# Nanobody design review: antibiotic biosynthesis monooxygenase from Rhodobacterales

Target sequence: MIYLVAMHRAHPGCEGVLKQSLVALIAPTRAEAGCIRYELHEARGHPGRFLFYEVWETQAHLDAHAASAHLAAYNETSRDWIAATELLPLDFVA

Starting nanobody, numbered sequentially rather than by an antibody scheme: QVQLVETGGGLVQAGGSLRLSCAASGRTSGINPMAWFRQAPGTEREFVALISWDGDTSYADSVKGRFVISRDNDKNMAYLQMNSLKSEDTAIYYCGAVQYTPSRNPGYYIMNQYWGQGTQVTVSS

Structure prediction before any mutation:
């Protein structure tokens, strides 16, 4: 089991378009082999600060997601809307 | 800041074989998966094969048993051995790579994708 958080922060004024683009990733990502959990949240009181909580069966499945065509298309489309994207790998505790 | 260059494409008769190579150069530290995608005219780019840094592989159903992906981590190379080629395999083949680099925030990473220019594979009947 691979656990991580992917955080995306929009440039000011790009919060709505980034949100739409992130929502559009959900269905194709959940259809990928080994996708256990793929959930999008927006920080309360901080529009444009988004978080995906992700659980993948194996590292190979996460690697395939990272190289996927739909993620590549998202990165190309959203490049100018994103101020920061950062990944935080997690260990399961409880 | 990573460049990917594909080689080994060409014309081959159905049933034949080709071996594609992908060389990664530049700031290559942190490249983990390398992958092959393909695109035929009038279609969207489709996944072919992926190999992780530690050698784990994944294949599209349409190529399982015919294609073999491998890599040489010392040379930053990935290879696609294509056997029993069919006319349906005709496409531009693209090498892709994903790089993870440490963020300024401790414990966080930045992910970047890179794509090569592609190499044509044509399978004649």
């Amino acid at each position: 089991m691979i656990y991580l958080v992917a955080m995306h922060r929009a440039h000011p004024g790009c919060e709505g378009v980034l949100k739409q683009s992130l929502v559009a990733l959900i269905a194709p990502t959940r259809a990928e082999a080994g996708c256990i959990r793929y959930e999008l949240h927006e920080a309360r009181g901080h529009p444009g600060r988004f978080l995906f909580y992700e659980v993948w069966e194996t590292q190979a499945h996460l690697d395939a997601h990272a190289a996927s065509a739909h993620l590549a298309a998202y990165n190309e489309t959203s490049r100018d809307w994103i101020a920061a994207t950062e990944l935080l790998p997690l260990d399961f505790v409880a | 800041q990573v460049q990917l260059v594909e080689t080994g494409g060409g014309l081959v008769q159905a049933g034949g074989s080709l071996r594609l190579s992908c060389a990664a150069s530049g700031r290559t530290s942190g490249i983990n998966p390398m992958a092959w995608f393909r695109q035929a005219p009038g279609t969207e780019r489709e996944f072919v094969a992926l190999i992780s840094w530690d050698g784990d592989t994944s294949y599209a159903d349409s190529v399982k048993g015919r294609f073999v992906i491998s890599r040489d981590n010392d040379k930053n190379m990935a290879y696609l051995q294509m056997n029993s080629l069919k006319s349906e395999d005709t496409a531009i083949y693209y090498c892709g790579a994903v790089q993870y680099t440490p963020s300024r925030n401790p414990g966080y990473y930045i992910m970047n994708q890179y794509w090569g220019q592609g190499t044509q594979v044509t399978v004649s009947s």

All structures and effects on binding here come from a prediction model, so they are plausible guesses rather than measurements.

## CDR3 and the target's strand

Round 1 makes N105R, G107S and I110L in the nanobody's CDR3. Asn105 hydrogen-bonds to target Glu86, Gly107 skims target residues 87–89, and Ile110 grazes target Thr85. The set is predicted to diminish binding, so the starting design remains the parent. No reliable pose emerges, leaving the cause open.

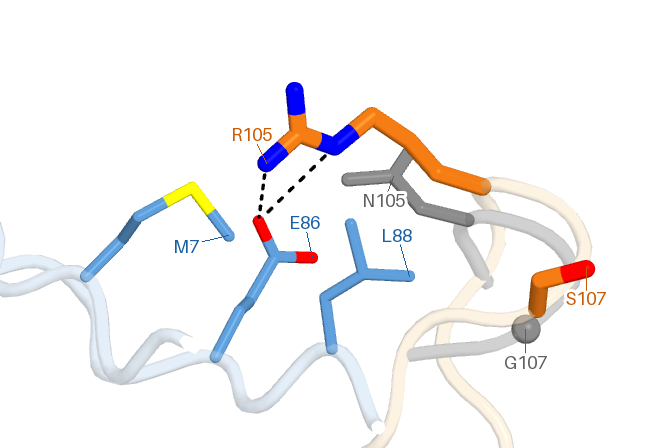
G107S and N105R near target Met7, Glu86 and Leu88, with old side chains in gray, new ones in orange and target residues in blue. These views use one predicted model apiece and draw its polar contacts as dashes; the description keeps to bonds found in a majority of the models.

Round 2 combines P33I, D56S, N105R and M111F. On the target, Pro33 rests on Asp63, Asp56 brushes Ala60, Asn105 bonds to Glu86, and Met111 lies against Ala66 and Leu71. The combination is computed to be favorable and becomes the parent. Ile33 still meets target Asp63, which gains a hydrogen bond from binder Ser52, while Ser56 has no lasting contact. Arg105 forms a salt bridge with target Glu86, and Phe111 lies on target Thr85 and Leu87, bonding backbone to backbone with Thr85. Better charge pairing and strand contact may both help, though no change is isolated.

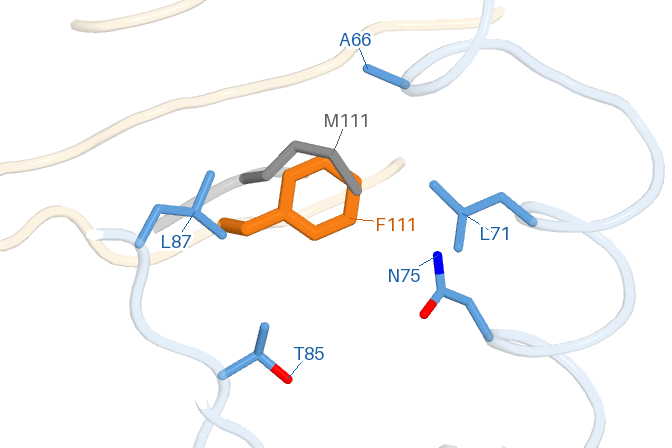
M111F among target Ala66, Leu71, Asn75, Thr85 and Leu87.

Round 3 tries R105K, G107L and Y109W. Arg105 holds the salt bridge, Gly107 skims the target strand, and Tyr109 pairs its backbone with target Leu87 while touching target Pro89. Predicted binding is sharply diminished, and the model cannot place the nanobody with confidence. Leucine may crowd a spot suited to glycine, or lysine may replace arginine poorly.

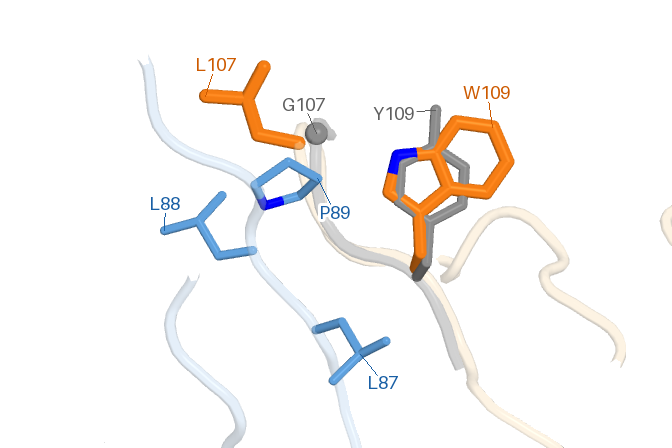
Y109W and G107L beside target Leu87, Leu88 and Pro89.

## CDR2 and the flanks of CDR3

Round 4 brings L50I, G107V, Y108T and Q113R. Leu50 covers target Asp63, Ala64 and Ala67, and Gly107 borders the strand. Tyr108 sits on target Met7 and Leu88, while Gln113 hydrogen-bonds to target Asn75 and the Ala66 backbone. The result is computed to be strongly unfavorable, with no dependable pose. Removing the ring from a hydrophobic patch is one of several possible causes.

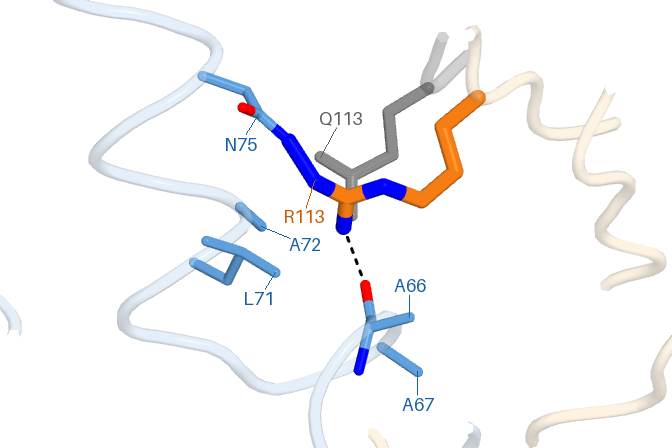
Q113R near target Ala66, Ala67, Leu71, Ala72 and Asn75.

Round 5 makes M34Y, W53R and Q99E, at positions without steady target contact. Predicted binding is essentially unchanged, and the parent stays. The new side chains also stay clear of the target, which probably explains the tolerance, although binder Phe111 lets go of target Thr85.

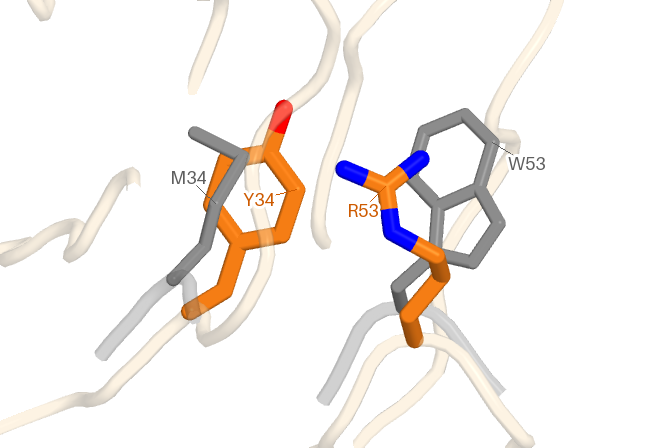
M34Y and W53R, with no target residue close enough to draw.

Round 6 applies Y100A, S103R, R105K and I110L. Tyr100 leans on target Leu87, Ser103 and Arg105 engage target Glu86, and Ile110 lightly touches target Thr85 and Glu86. These changes are predicted to diminish binding greatly, and the pose is uncertain. Alanine probably leaves Leu87 uncovered, and positive charge alone may not reproduce the geometry around Glu86.

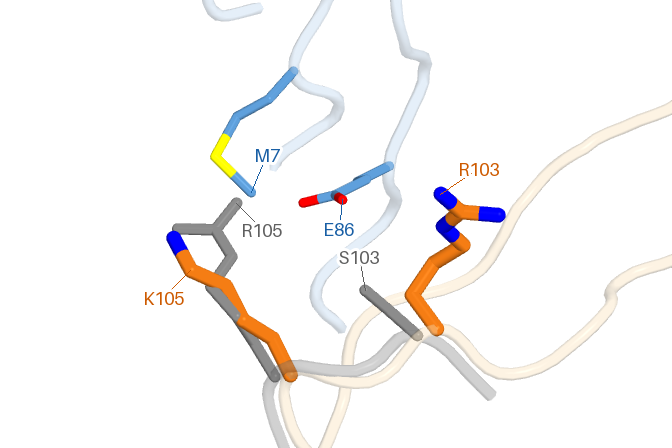
S103R and R105K near target Met7 and Glu86.

Round 7 tests L50I, Y100V and Y108F. Leu50 lies on the target's helix, Tyr100 on target Leu87, and Tyr108 on target Met7 and Leu88. The trio is computed to be highly unfavorable and yields no trustworthy pose. Phenylalanine keeps its ring, so the shortened side chain at 100 or the altered branching at 50 seems a likelier cause.

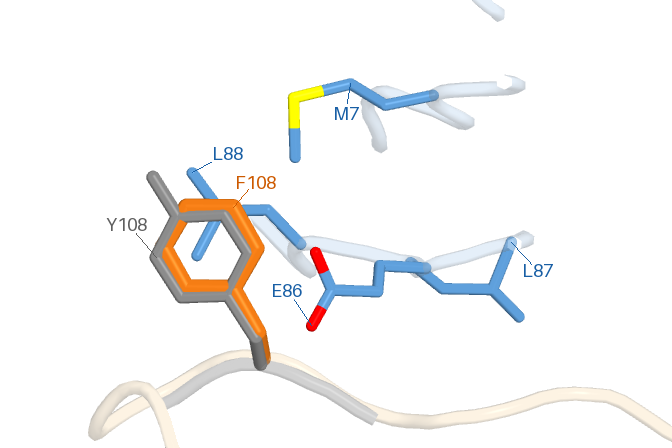
Y108F beside target Met7, Glu86, Leu87 and Leu88.

Round 8 shortens two side chains with L50V and Q113N. Leu50 spans target Asp63, Ala64 and Ala67, and Gln113 bridges target Ala66 and Asn75. The pair is predicted to diminish binding. Of these partners, Val50 keeps only Asp63 and Asn113 only the Ala66 backbone. Binder Phe47 picks up target Ala64, but Phe111 loses target Thr85. Contacts given up without adequate replacement may explain the decline.

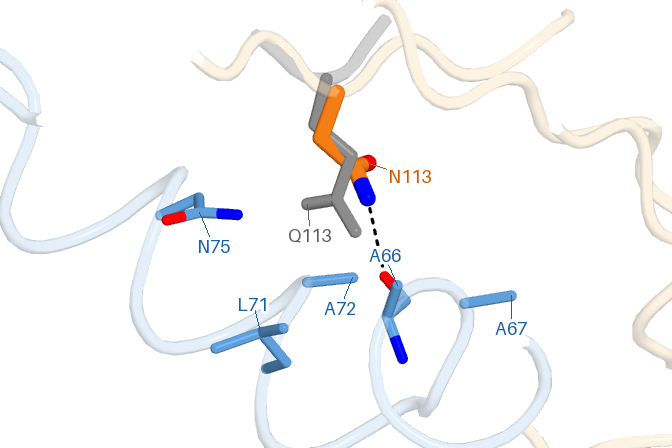
Q113N near target Ala66, Ala67, Leu71, Ala72 and Asn75.

Round 9 pairs Y109F with Q113I. Tyr109 meets target Leu87 and Pro89, and Gln113 bonds to target Ala66 and Asn75. Computed binding is much diminished, with no settled pose. Both changes remove a polar group, but glutamine's amide has identified partners, making its loss the easier explanation.

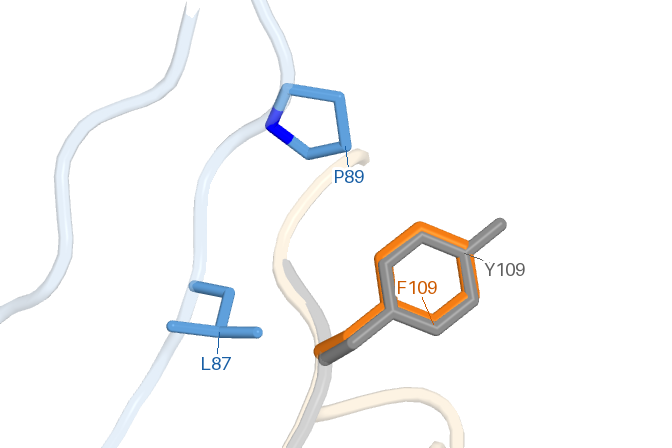
Y109F beside target Leu87 and Pro89.

## CDR1 and the CDR3 aromatics

Round 10 introduces I33Y, A35G, Y100W and S103M. On the target, Ile33 touches Asp63, Ala35 grazes Ala67, Tyr100 covers Leu87, and Ser103 bonds to Glu86. The set is computed to be very unfavorable, and its placement is unreliable. Methionine cannot replace serine's hydroxyl, and the larger rings may not fit.

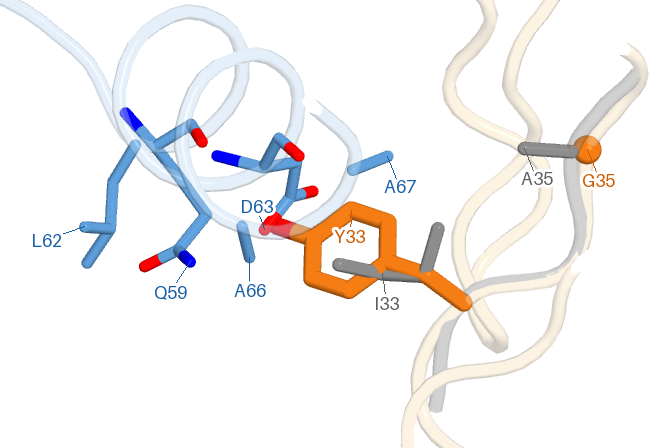
I33Y and A35G, laid onto the parent's pose, near target Gln59, Leu62, Asp63, Ala66 and Ala67.

Round 11 makes I33K, Y108F, Y109H and F111N. Ile33 adjoins target Asp63, while the three aromatics cover target Met7, Thr85 and residues 87–89. The model predicts greatly diminished binding and finds no convincing pose. Histidine and asparagine offer less nonpolar surface, which may loosen the hold on the strand.

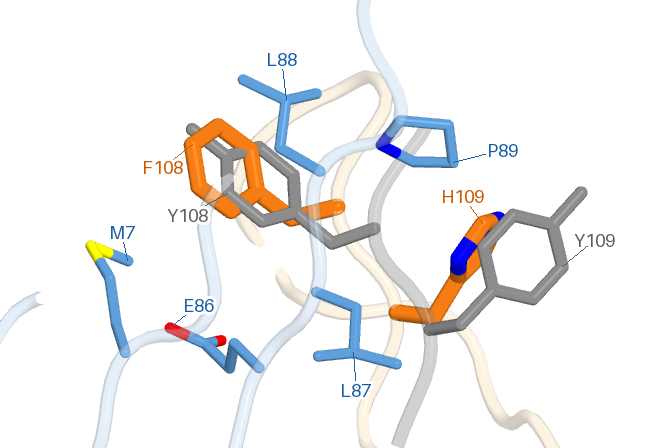
Y109H and Y108F near target Met7 and Glu86 through Pro89.

Round 12 combines Y100W, R105K, G107D and Y108I. The original residues line the target strand: Tyr100 at Leu87, Arg105 at Glu86, Gly107 along 87–89, and Tyr108 at Leu88 and nearby Met7. This is computed to be heavily unfavorable, without a credible pose. Aspartate near an acidic target residue could contribute, as could the missing ring at 108.

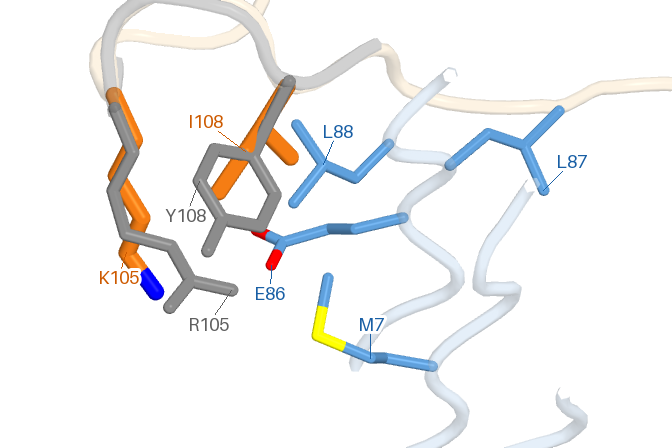
Y108I and R105K near target Met7, Glu86, Leu87 and Leu88.

Round 13 tries I33H, R105Q, G107M and Y108R. Ile33 contacts target Asp63, Arg105 pairs with target Glu86, Gly107 skirts the strand, and Tyr108 covers target Met7 and Leu88. A large drop in binding is predicted, and the pose is unresolved. Glutamine cannot form the salt bridge, and arginine probably suits the hydrophobic patch poorly.

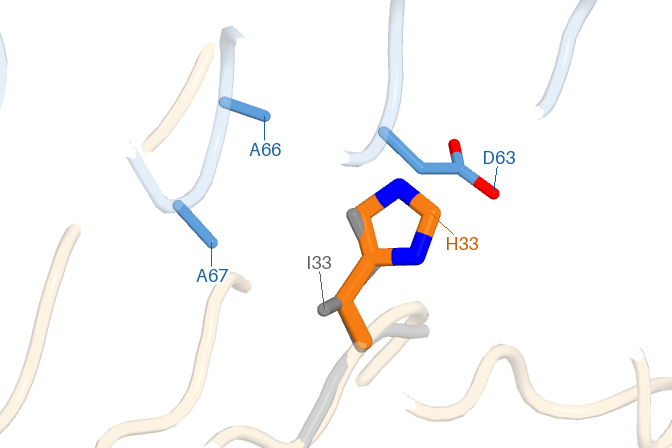
I33H, laid onto the parent's pose, near target Asp63, Ala66 and Ala67.

Round 14 makes M34Y and Y108F. Met34 has no stable target contact, and Tyr108 rests on target Met7 and Leu88. The pair is predicted to boost binding and is carried forward. Tyr34 stays off the target, Phe108 keeps both partners, and Phe111 loses target Thr85. A ring without a hydroxyl may suit this nonpolar patch, but the contacts do not explain the gain. It does suggest that Y108F was not the main problem in rounds 7 and 11.

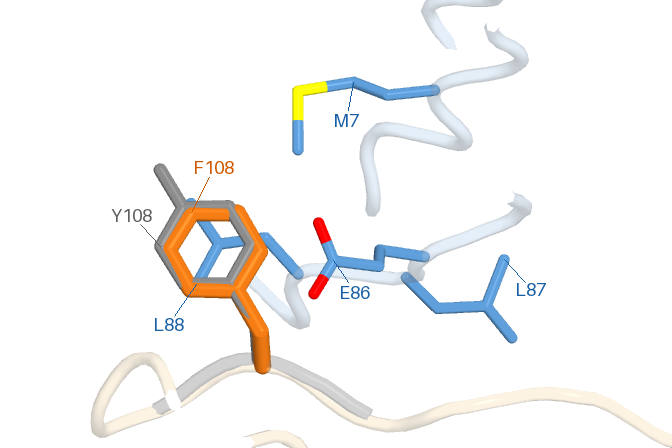
Y108F against target Met7, Glu86, Leu87 and Leu88.

## CDR2 and the target's helix

Round 15 applies L50K and G107S. In this parent, Leu50 touches target Ala64, and Gly107 still skims the strand. The changes are computed to be strongly unfavorable. Lys50 reaches target Asp63, Ala64 and Ala67 but forms no salt bridge, while Ser107 adds nothing new. Burying an unpaired charge may be costly, as may giving up glycine's backbone freedom.

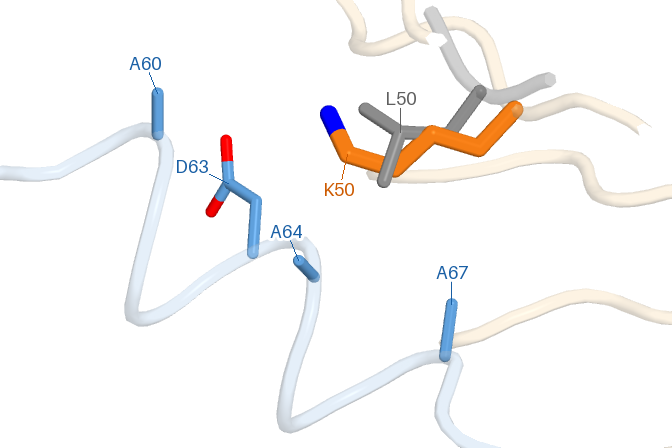
L50K near target Ala60, Asp63, Ala64 and Ala67.

Round 16 tests I33K, G107I and F108D. Ile33 sits by target Asp63, Gly107 by the strand, and Phe108 on target Met7 and Leu88. Together they are predicted to diminish binding severely, and no firm pose is found. Aspartate puts a charge on a hydrophobic patch, and isoleucine may crowd the loop.

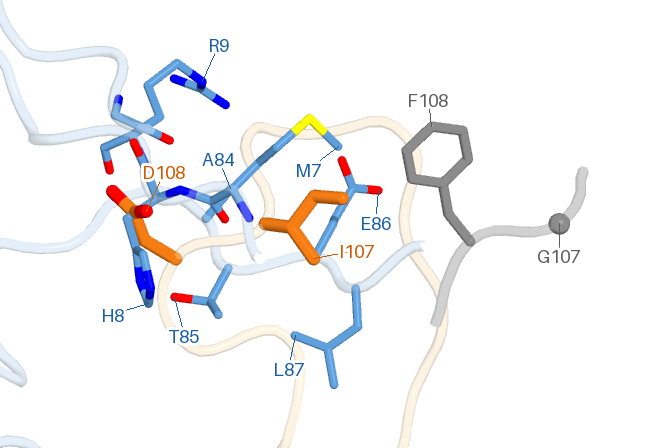
F108D and G107I, laid onto the parent's pose, near target Met7, His8, Arg9, Phe50 and Ala84 through Leu87.

Round 17 brings L50S, D54Y and Y109W. Leu50 touches target Ala64, Asp54 has no regular partner, and Tyr109 meets target Leu87 and Pro89. The set is predicted to boost binding greatly and becomes the parent. The pose shifts: Ser50 hydrogen-bonds to the backbone of target Ala67, Tyr54 rests on target Asp63, and Trp109 preserves tyrosine's contacts. Binder Ile33 moves from target Asp63 to Ala66 and Ala67, and binder Phe37 from target Ala69 to Ala72. A small polar residue at 50 may let the helix reseat, and removing Asp54 may ease repulsion from the target's Asp63, but the credit cannot be divided.

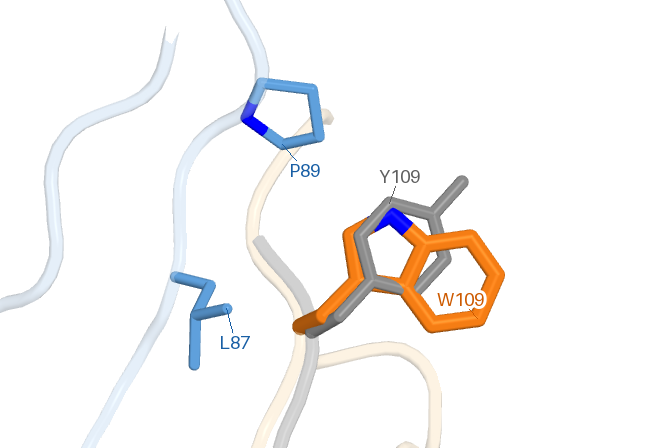
Y109W beside target Leu87 and Pro89.

Round 18 makes Y54S, S58N, R105D and W109L. On the target, Tyr54 covers Asp63, and Ser58 bonds to the Ala67 backbone while touching Ser68 and Ala69. Arg105 pairs with target Glu86, and Trp109 meets target Leu87 and Pro89. The outcome is computed to be very unfavorable. Ser54 bonds to Asp63, but binder Ser52 and Ser56 stop doing so, and Asn58 keeps the Ala67 bond. Asp105 disengages, while Leu109 keeps its backbone bond but loses Pro89. Charge reversal opposite Glu86 and reduced packing are likely costs.

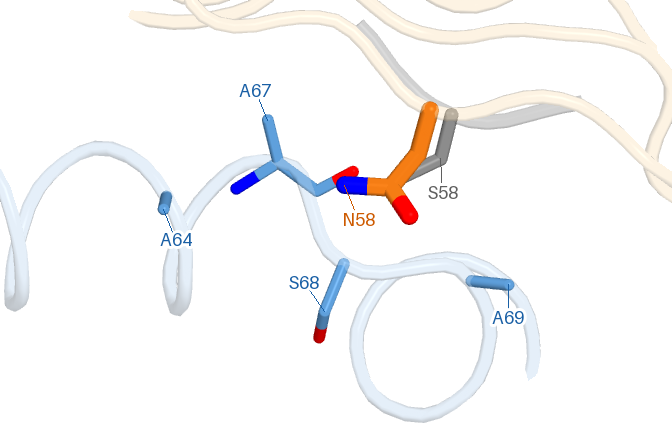
S58N near target Ala64, Ala67, Ser68 and Ala69.

Round 19 tries S52D, S56P and F111W. Both serines hydrogen-bond to target Asp63, and Ser56 also touches target Ala64. Phe111 lies on target Asn75 and Thr85, with its backbone bond to Thr85 restored. Predicted binding is steeply diminished, with no clear pose. Aspartate would likely repel Asp63, and proline cannot donate a hydrogen bond.

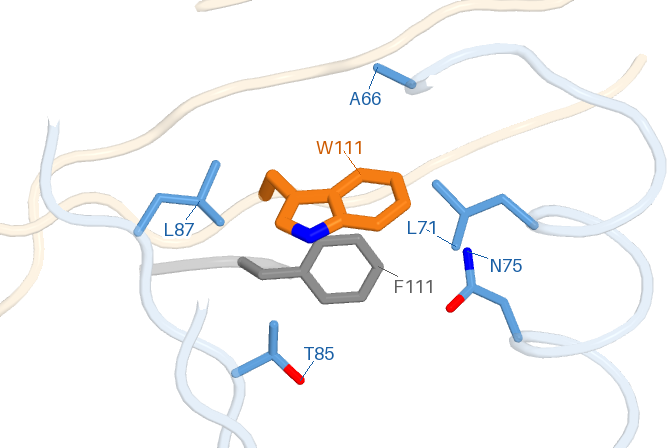
F111W among target Ala66, Leu71, Asn75, Thr85 and Leu87.

## The whole interface

The best design comes from round 17 and carries P33I, M34Y, L50S, D54Y, D56S, N105R, Y108F, Y109W and M111F. Its interface is modelled with confidence, and it is predicted to bind far better than the start.

Final sequence: QVQLVETGGGLVQAGGSLRLSCAASGRTSGINIYAWFRQAPGTEREFVASISWYGSTSYADSVKGRFVISRDNDKNMAYLQMNSLKSEDTAIYYCGAVQYTPSRRPGFWIFNQYWGQGTQVTVSS

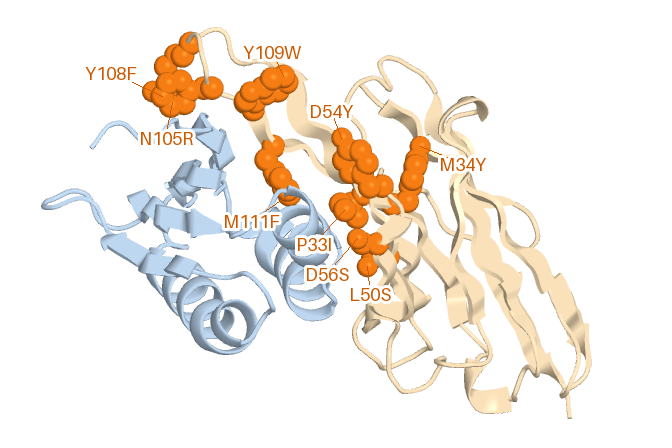
The final complex, with the target in pale blue, the binder in pale orange and side chains that differ from the start as orange spheres.

Along the target's strand, the predictions favor a CDR3 that pairs backbones with Thr85 and Leu87 and covers the nonpolar surface with rings. Binder Tyr100 lies on target Leu87, Phe108 on Met7 and Leu88, Trp109 on Pro89, and Phe111 on Asn75 and Thr85. Target Glu86 is best served by binder Ser103 and Arg105.

On the helical side, they favor small hydrogen-bond donors: binder Ser52 and Ser56 for target Asp63, and Ser50 and Ser58 for the target's Ala67 backbone. Binder Tyr54 and Ile33 add packing, Gln113 bonds to the target's Asn75 backbone, and framework residues Phe37, Phe47 and Trp115 cover the target's helix from Ala69 to Arg79.

The predictions argue against acidic residues facing target Asp63 or Glu86, lysine at binder 50 or 105, non-aromatic residues at 108, and replacing Tyr100 or Gly107. Every variant that replaces that glycine fares worse. Each of these changes comes bundled with others, however, so the warnings describe patterns rather than isolated effects.